Shaping a minibinder against a carboxymuconolactone decarboxylase family protein

Our target is a carboxymuconolactone decarboxylase family protein from Actinomycetes: MARIPYPDVDRLPEHARVALGKMAAPLNLMRMCAHAPMLVKPLLSLSTTLLTRLALSARHRELLILRVARNTGCEYLHAQHRTMALALGLDEDEVDAAWRGQVPHEAFDDVENALLEAADALHRAAAAPPELVGFLDLRLGHERAVEVLVVVGHYRMLAGVLTSLAVDVDPQGEKFVALSGGRRPVAVGDEEAR

We start from this 81-residue minibinder: SEEEEIEKALEELKETVEAATETVENPEYDIDSDDYQDDLAEFTKKVADLTKKLFKKGVKLSKREIGKIIFLLIGYGSGMV

Predicted structure:
């Protein structure tokens, strides 16, 4: 159960209410972030960019996010991004390996293991080792190397918000789709929390 | 007939998901613009309405179909993270 209540949408400033109102099924994270209404649009803009406009592949992006979820113990990110990774075509063994596996893992090629290693290194310290950054830069190029670092940092920041406020996990899979188009308090989180 | 209504809804859902995907992945479309946000709100509302209609009729969508719908609804309609 969240450590602070979700905001009353009717009492939000108009710009935040409009931004949330354009969402078909606002996630609990975005509902919670609306307590800080000036952050809603920037967080949405950056998150949307990271999910849809990167040169980095969706596969590589989701491996990074799953690893961040593991390192931070963030069940919210794990649940959301397990669903997304499976939908993108990762198999369950790959999702489990990114989430629980030791690095290097036989499920992944050398670039993918370096991505997981980078997420692990950034969890332990402010900077990834220069040789690891150099390898990613050599294999992926400057643009994707920067994107890797930004993805890891962004999702670590979100994990901090999610875990600190104990934000309820949203419904997953077909259940989320069936509930889409409504902004109802999520009693369903109790059924999905395990 | 009910089967014709289901086929129409499935085709319309497929077309809407494809149009939404093109909008989502268009690097020239400013994601911060009111036009972009209005287009996505319209697409995601239509996707939500069509899927509810299909679910009411007992239609089960495949994991891949559900995943694409979730990605669109989460990525643009819900502020996914």
């Amino acid at each position: 159960m969240a450590r602070i209540p979700y905001p009353d949408v009717d009492r939000l400033p108009e710009h935040a209410r409009v931004a949330l109102g354009k969402m078909a099924a606002p996630l609990n994270l975005m509902r919670m972030c609306a307590h800080a209404p000036m952050l809603v649009k920037p967080l949405l803009s950056l998150s949307t960019t990271l999910l849809t406009r990167l040169a980095l592949s969706a596969r590589h992006r989701e491996l990074l996010i799953l690893r961040v979820a593991r390192n931070t113990g963030c069940e919210y990110l794990h649940a959301q991004h397990r669903t997304m990774a499976l939908a993108l075509g990762l198999d369950e063994d790959e999702v489990d390996a990114a989430w629980r596996g030791q690095v290097p893992h036989e499920a992944f090629d050398d670039v993918e293991n370096a991505l997981l290693e980078a997420a692990d290194a950034l969890h332990r310290a402010a900077a990834a080792p220069p040789e690891l950054v150099g390898f990613l830069d050599l294999r992926l190029g400057h643009e994707r190397a920067v994107e890797v670092l930004v993805v890891v940092g962004h999702y670590r920041m979100l994990a901090g918000v999610l875990t600190s406020l104990a934000v309820d996990v949203d419904p997953q899979g077909e259940k989320f789709v069936a509930l889409s188009g409504g902004r109802r308090p999520v009693a369903v989180g109790d059924e999905e929390a395990r | 007939s009910e089967e014709e209504e289901i086929e129409k809804a499935l085709e319309e859902l497929k077309e809407t998901v494809e149009a939404a995907t093109e909008t989502v992945e268009n690097p020239e479309y400013d994601i911060d613009s009111d036009d972009y946000q209005d287009d996505l709100a319209e697409f995601t509302k239509k996707v939500a309405d069509l899927t509810k209609k299909l679910f009411k009729k007992g239609v089960k969508l495949s994991k891949r179909e559900i995943g694409k719908i979730i990605f669109l609804l989460i990525g643009y309609g819900s502020g996914m993270v």

The binder has three helices. The end of the first and the following loop lie against target S45, T48, T49, T52 and R53, while the second reaches target K22. The third helix and the tail meet a largely nonpolar surface that includes target L27, L51, M84 and F176. Every structure here is computed, and every verdict on binding comes from a prediction, not a measurement. Each design is built on the running best and compared with it.

We begin with K68L+S78E. Binder K68 has no steady target contact, while S78, in the tail, rests on target L27 and shares a backbone hydrogen bond with it. The pair is predicted to be deleterious. The binder shifts, L68 remains out of contact, and E78 lies against target A25 and L27 without that bond. Glutamate may suit this nonpolar loop poorly, though we cannot separate the two replacements.

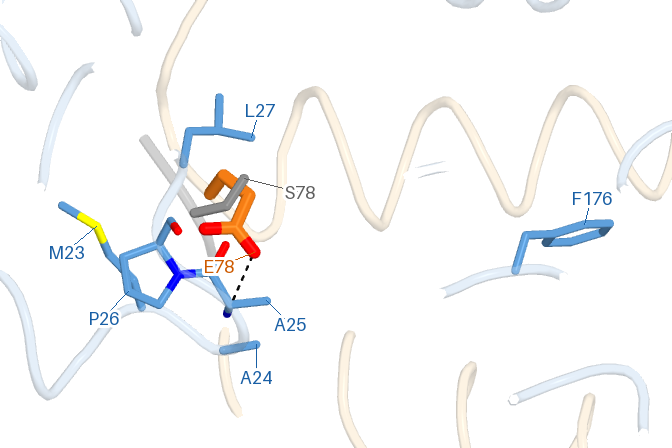
S78E near target M23 through L27 and F176, with the old side chain gray, the new one orange and target residues blue. Only one of the repeated predictions is pictured each time, with dashes for its possible hydrogen bonds; the text counts only contacts that most of the models share.

Now take V24Q+Y76Q. Both old residues touch target T52, and V24, in the first helix, also bonds through its backbone to target R53. The predicted effect is positive, and this becomes the running best. In a shifted pose, Q24 keeps its contacts and adds a backbone hydrogen bond to T52, while Q76 has no steady partner. Either the new bond or the removal of a bulky ring could be responsible.

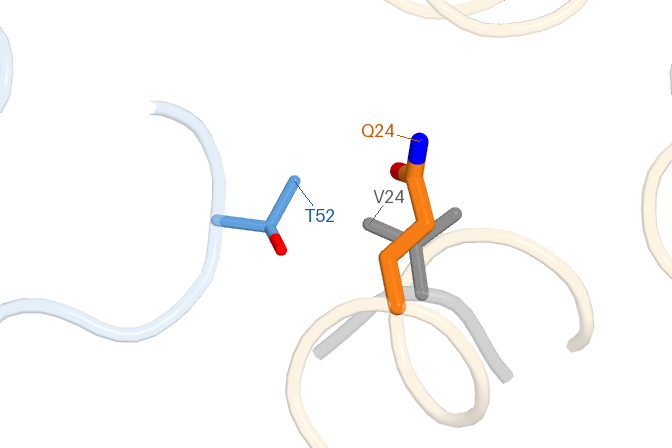
V24Q beside target T52.

G75S adds a small side chain in the third helix, where glycine makes no steady contact. This is predicted to be strongly beneficial, and we carry it forward. S75 nestles against target L51, and its backbone hydrogen-bonds to target T48. The pose moves, bringing binder L61 and I66 against target L179 and giving up the bond from Q24 to target T52. Serine plausibly fills a small gap and steadies the helix better than glycine.

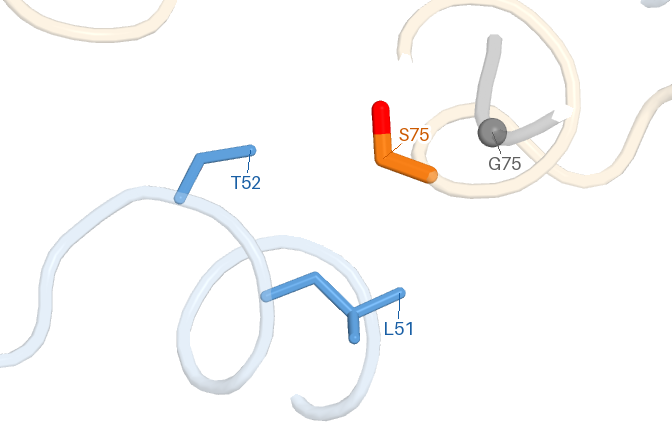
G75S with target L51 and T52.

In I31D+Q76Y, we replace a loop isoleucine that lies on target T48, T49 and R53, and a glutamine that only grazes target M23, L44 and T48. The predicted effect is strongly negative. Yet D31 gains a hydrogen bond to T49 and a salt bridge with R53, and Y76 rests on M23 and L44. The polar contacts may not repay the lost isoleucine packing, but the tyrosine could also contribute.

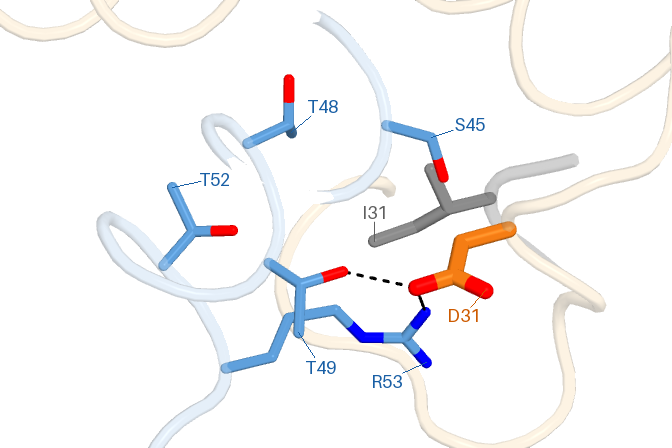
I31D among target S45, T48, T49, T52 and R53.

F55Y adds a hydroxyl to a second-helix ring that sits against target L179. It is predicted to be neutral, so we keep F55. Tyrosine retains that contact and also reaches target A178, suggesting that the shared ring does the work.

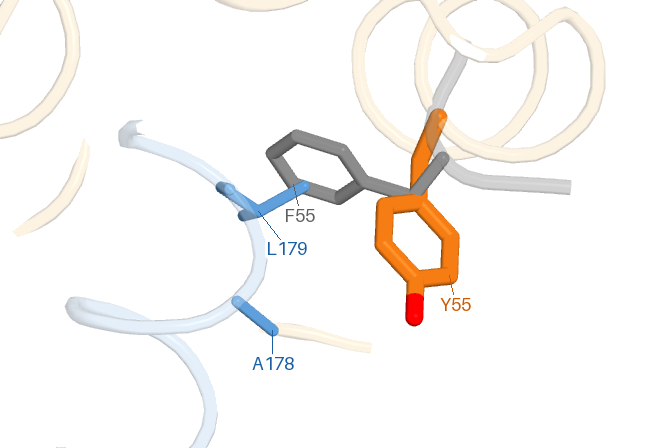
F55Y beside target A178 and L179.

Next is I31D+I74V. Binder I31 again starts on target T48, T49 and R53, while I74, in the third helix, touches target Q80 and M84. Together they are predicted to be strongly deleterious. D31 makes only the salt bridge to R53, and the shorter V74 keeps M84 but loses Q80. Both remove nonpolar bulk, so either could be costly.

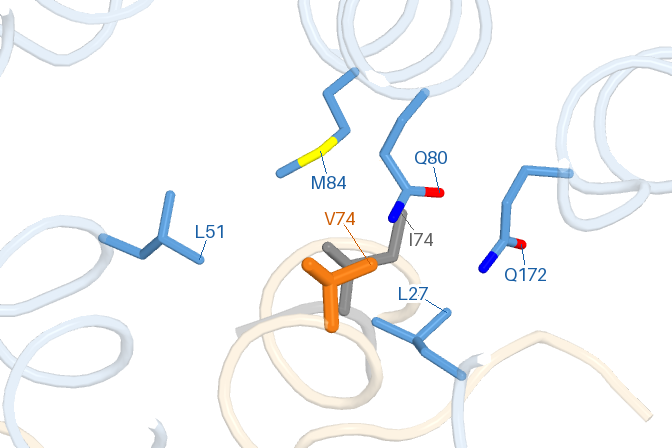
I74V with target L27, L51, Q80, M84 and Q172.

With Q37E, we put a charge on a second-helix residue that just brushes target K22 and K41. The replacement is predicted to be beneficial and joins the running best. E37 forms salt bridges with both lysines, and the binder resettles with F55 against target K175 and F176. Charge complementarity is the likely reason, since glutamate has much the same shape as glutamine.

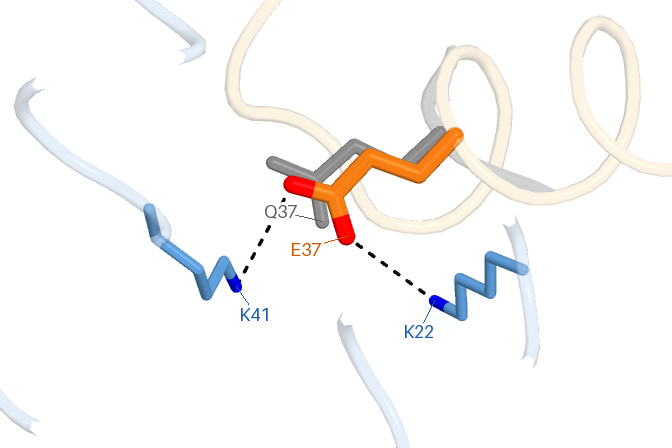
Q37E with target K22 and K41.

S78W takes us back to the tail, where the serine now touches target M23 and hydrogen-bonds to the backbone of target A24 and A25. The prediction is strongly negative. Tryptophan leans on M23 and A24, but both bonds disappear and the pose shifts. This loop seems to favor a small hydroxyl over extra bulk, which also fits the earlier glutamate.

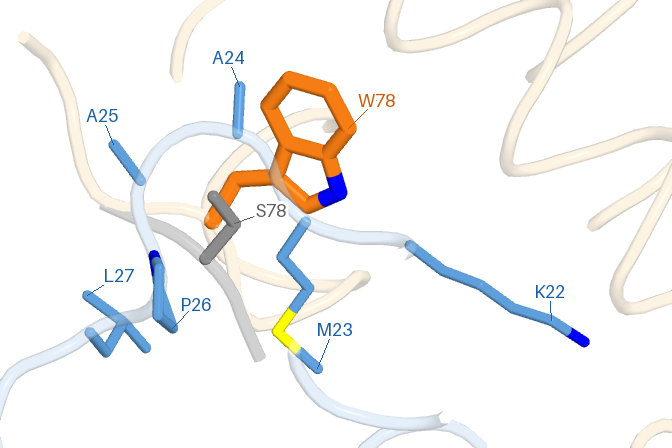
S78W along target K22 through L27.

D32N removes the charge from a loop residue that hydrogen-bonds to target S45. The predicted effect is negligible, and D32 stays. Asparagine makes the same bond, so the charge itself appears dispensable.

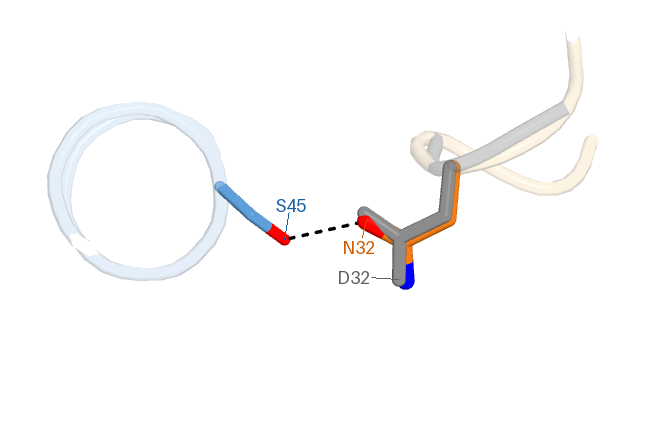
D32N beside target S45.

Consider E25Y+I74T. Binder E25, in the first helix, hardly reaches target T52 and R53, whereas I74 now sits against target L27, Q80 and M84. This design is predicted to be strongly deleterious. The pose changes, and Y25 settles on T52, but T74 keeps only a faint touch of M84. As with valine, shrinking position 74 probably costs packing, although neither replacement is tested alone.

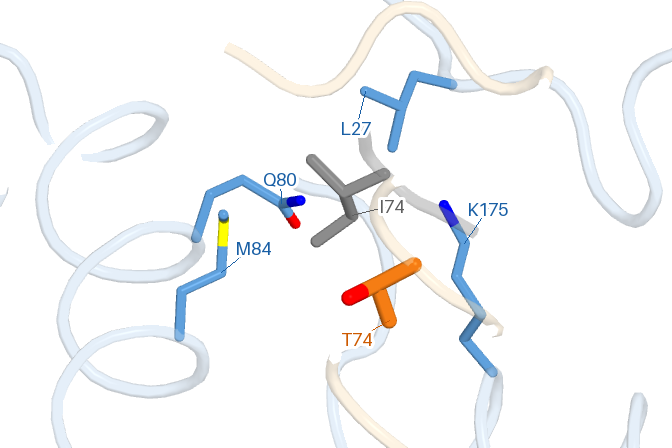
I74T with target L27, Q80, M84 and K175.

Q24D shortens and charges the residue that lies on target T52 and bonds through its backbone to target R53. Here the predicted effect is strongly negative. The model cannot place the binder with confidence, so there are no new contacts to interpret. Perhaps a short, charged side chain sits poorly against the threonine.

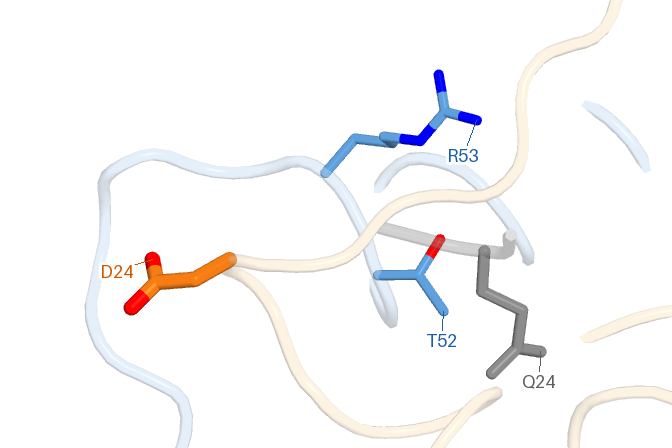
Q24D, overlaid on the earlier design's pose, with target T52 and R53.

Then comes Q76K+G79Q. Binder Q76 skims target M23, L44 and T48, and G79, in the tail, shares a backbone hydrogen bond with target A25. The combination is predicted to be strongly deleterious. K76 makes only glancing contacts, while Q79 keeps the bond and adds others to target D170 and the backbone of target P26. These local gains do not explain the result. Lysine near target K22 may be unfavorable, and binder F55, V59 and K60 lose contacts elsewhere.

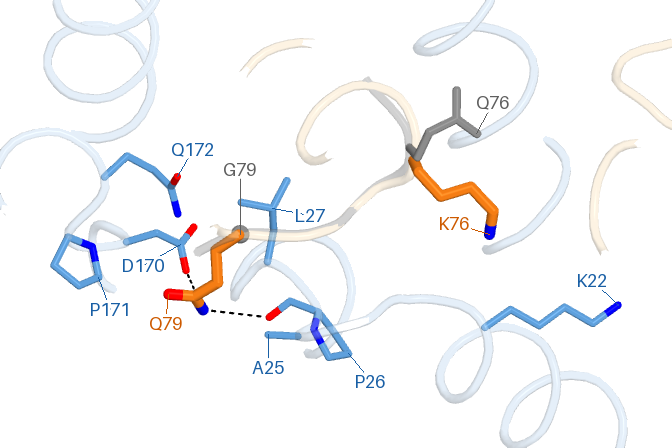
G79Q and Q76K near target K22, A25, P26, L27, D170, P171 and Q172.

Now I31D appears alone, replacing the isoleucine that covers target T48, T49 and R53. Its predicted effect is strongly negative, and no reliable pose emerges. This replacement could therefore account for both earlier pairs containing it, leaving the effects of Q76Y and I74V unknown. The threonine methyl groups and the arginine's carbon chain probably favor a nonpolar neighbor.

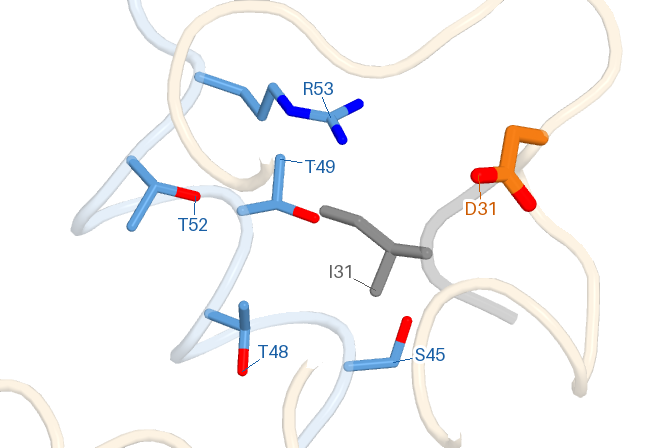
I31D, overlaid on the earlier design's pose, with target S45, T48, T49, T52 and R53.

Q24F tries an aromatic ring in place of the glutamine that contacts target T52 and R53. It is predicted to be strongly deleterious, and the binder's placement is uncertain. With valine and glutamine accommodated, but neither aspartate nor phenylalanine, the position seems to prefer an uncharged side chain of moderate size.

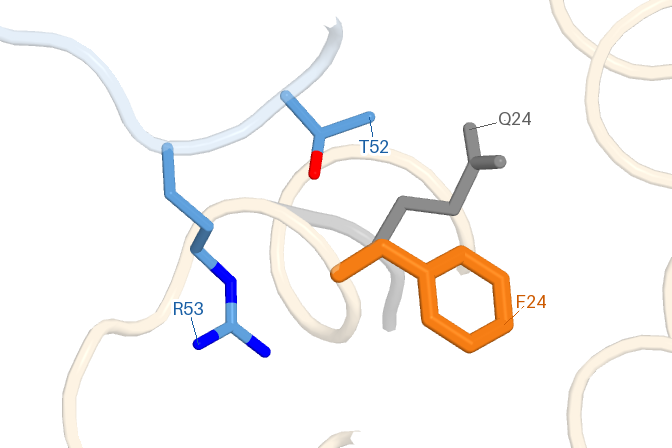
Q24F beside target T52 and R53.

P27G replaces a binder loop proline that has only a light contact with target R53. The prediction is strongly negative, with no dependable pose. So slight a contact hardly explains this. More likely, proline stiffens the loop that presents the backbones of binder N26 and Y29 to R53, and glycine loosens it.

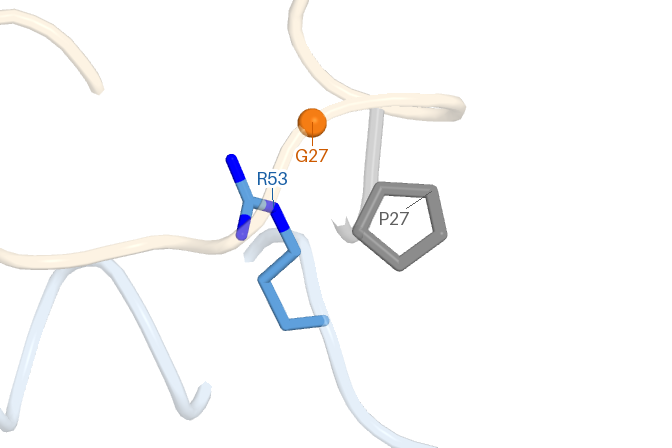
P27G, overlaid on the earlier design's pose, with target R53.

I70T makes a third-helix residue smaller and more polar where it meets target T83 and Q172. The replacement is predicted to be strongly deleterious. Threonine keeps T83 and trades Q172 for target F176, while binder T51 and F55 slide from F176 to target V177. The isoleucine's bulk probably helps hold this part of the interface in register.

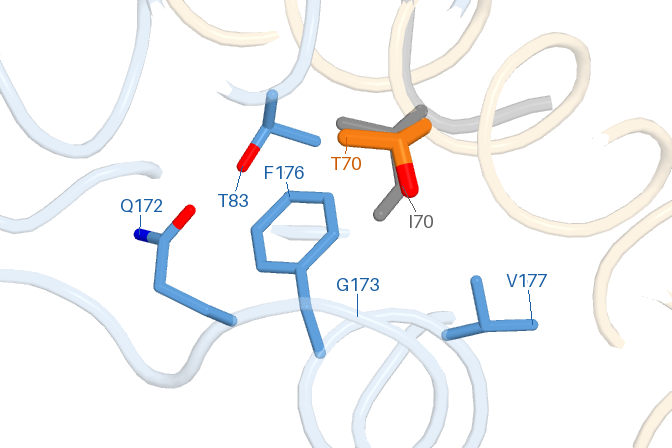
I70T with target T83, Q172, G173, F176 and V177.

The best design overall carries V24Q+Q37E+G75S+Y76Q. It has a confidently modelled interface and is predicted to bind far better than the start: SEEEEIEKALEELKETVEAATETQENPEYDIDSDDYEDDLAEFTKKVADLTKKLFKKGVKLSKREIGKIIFLLISQGSGMV

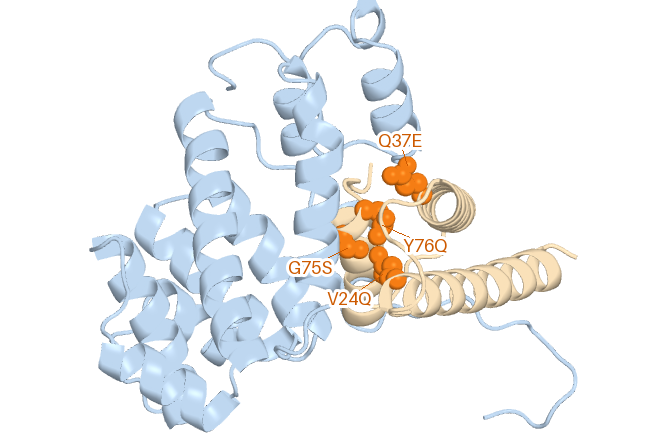
The final complex, with the target pale blue, the binder pale orange and the side chains that differ from the start as orange spheres.

So what does this target want? The predictions favor nonpolar packing at binder I31, against target T48, T49 and R53, and at I70, against target T83 and Q172. Binder F71 and I74 cover the patch around target M84, though their individual importance is not established. At binder position 55, which ends up beside target K175 and F176, either aromatic ring tried appears acceptable.

Around that packing, they favor glutamate at binder position 37 for target K22 and K41, and a hydrogen-bonding partner at 32 for target S45. They favor small serines at 75, beside target L51, and at 78, along the backbone of target A24 and A25. Near target T52 and R53, they favor a moderate, uncharged residue at 24 and proline at 27. They argue against aspartate at 24 or 31, large rings at 24 or 78, threonine at 70, and loosening the binder's first loop, and they show that extra polar contacts do not guarantee a better predicted interface.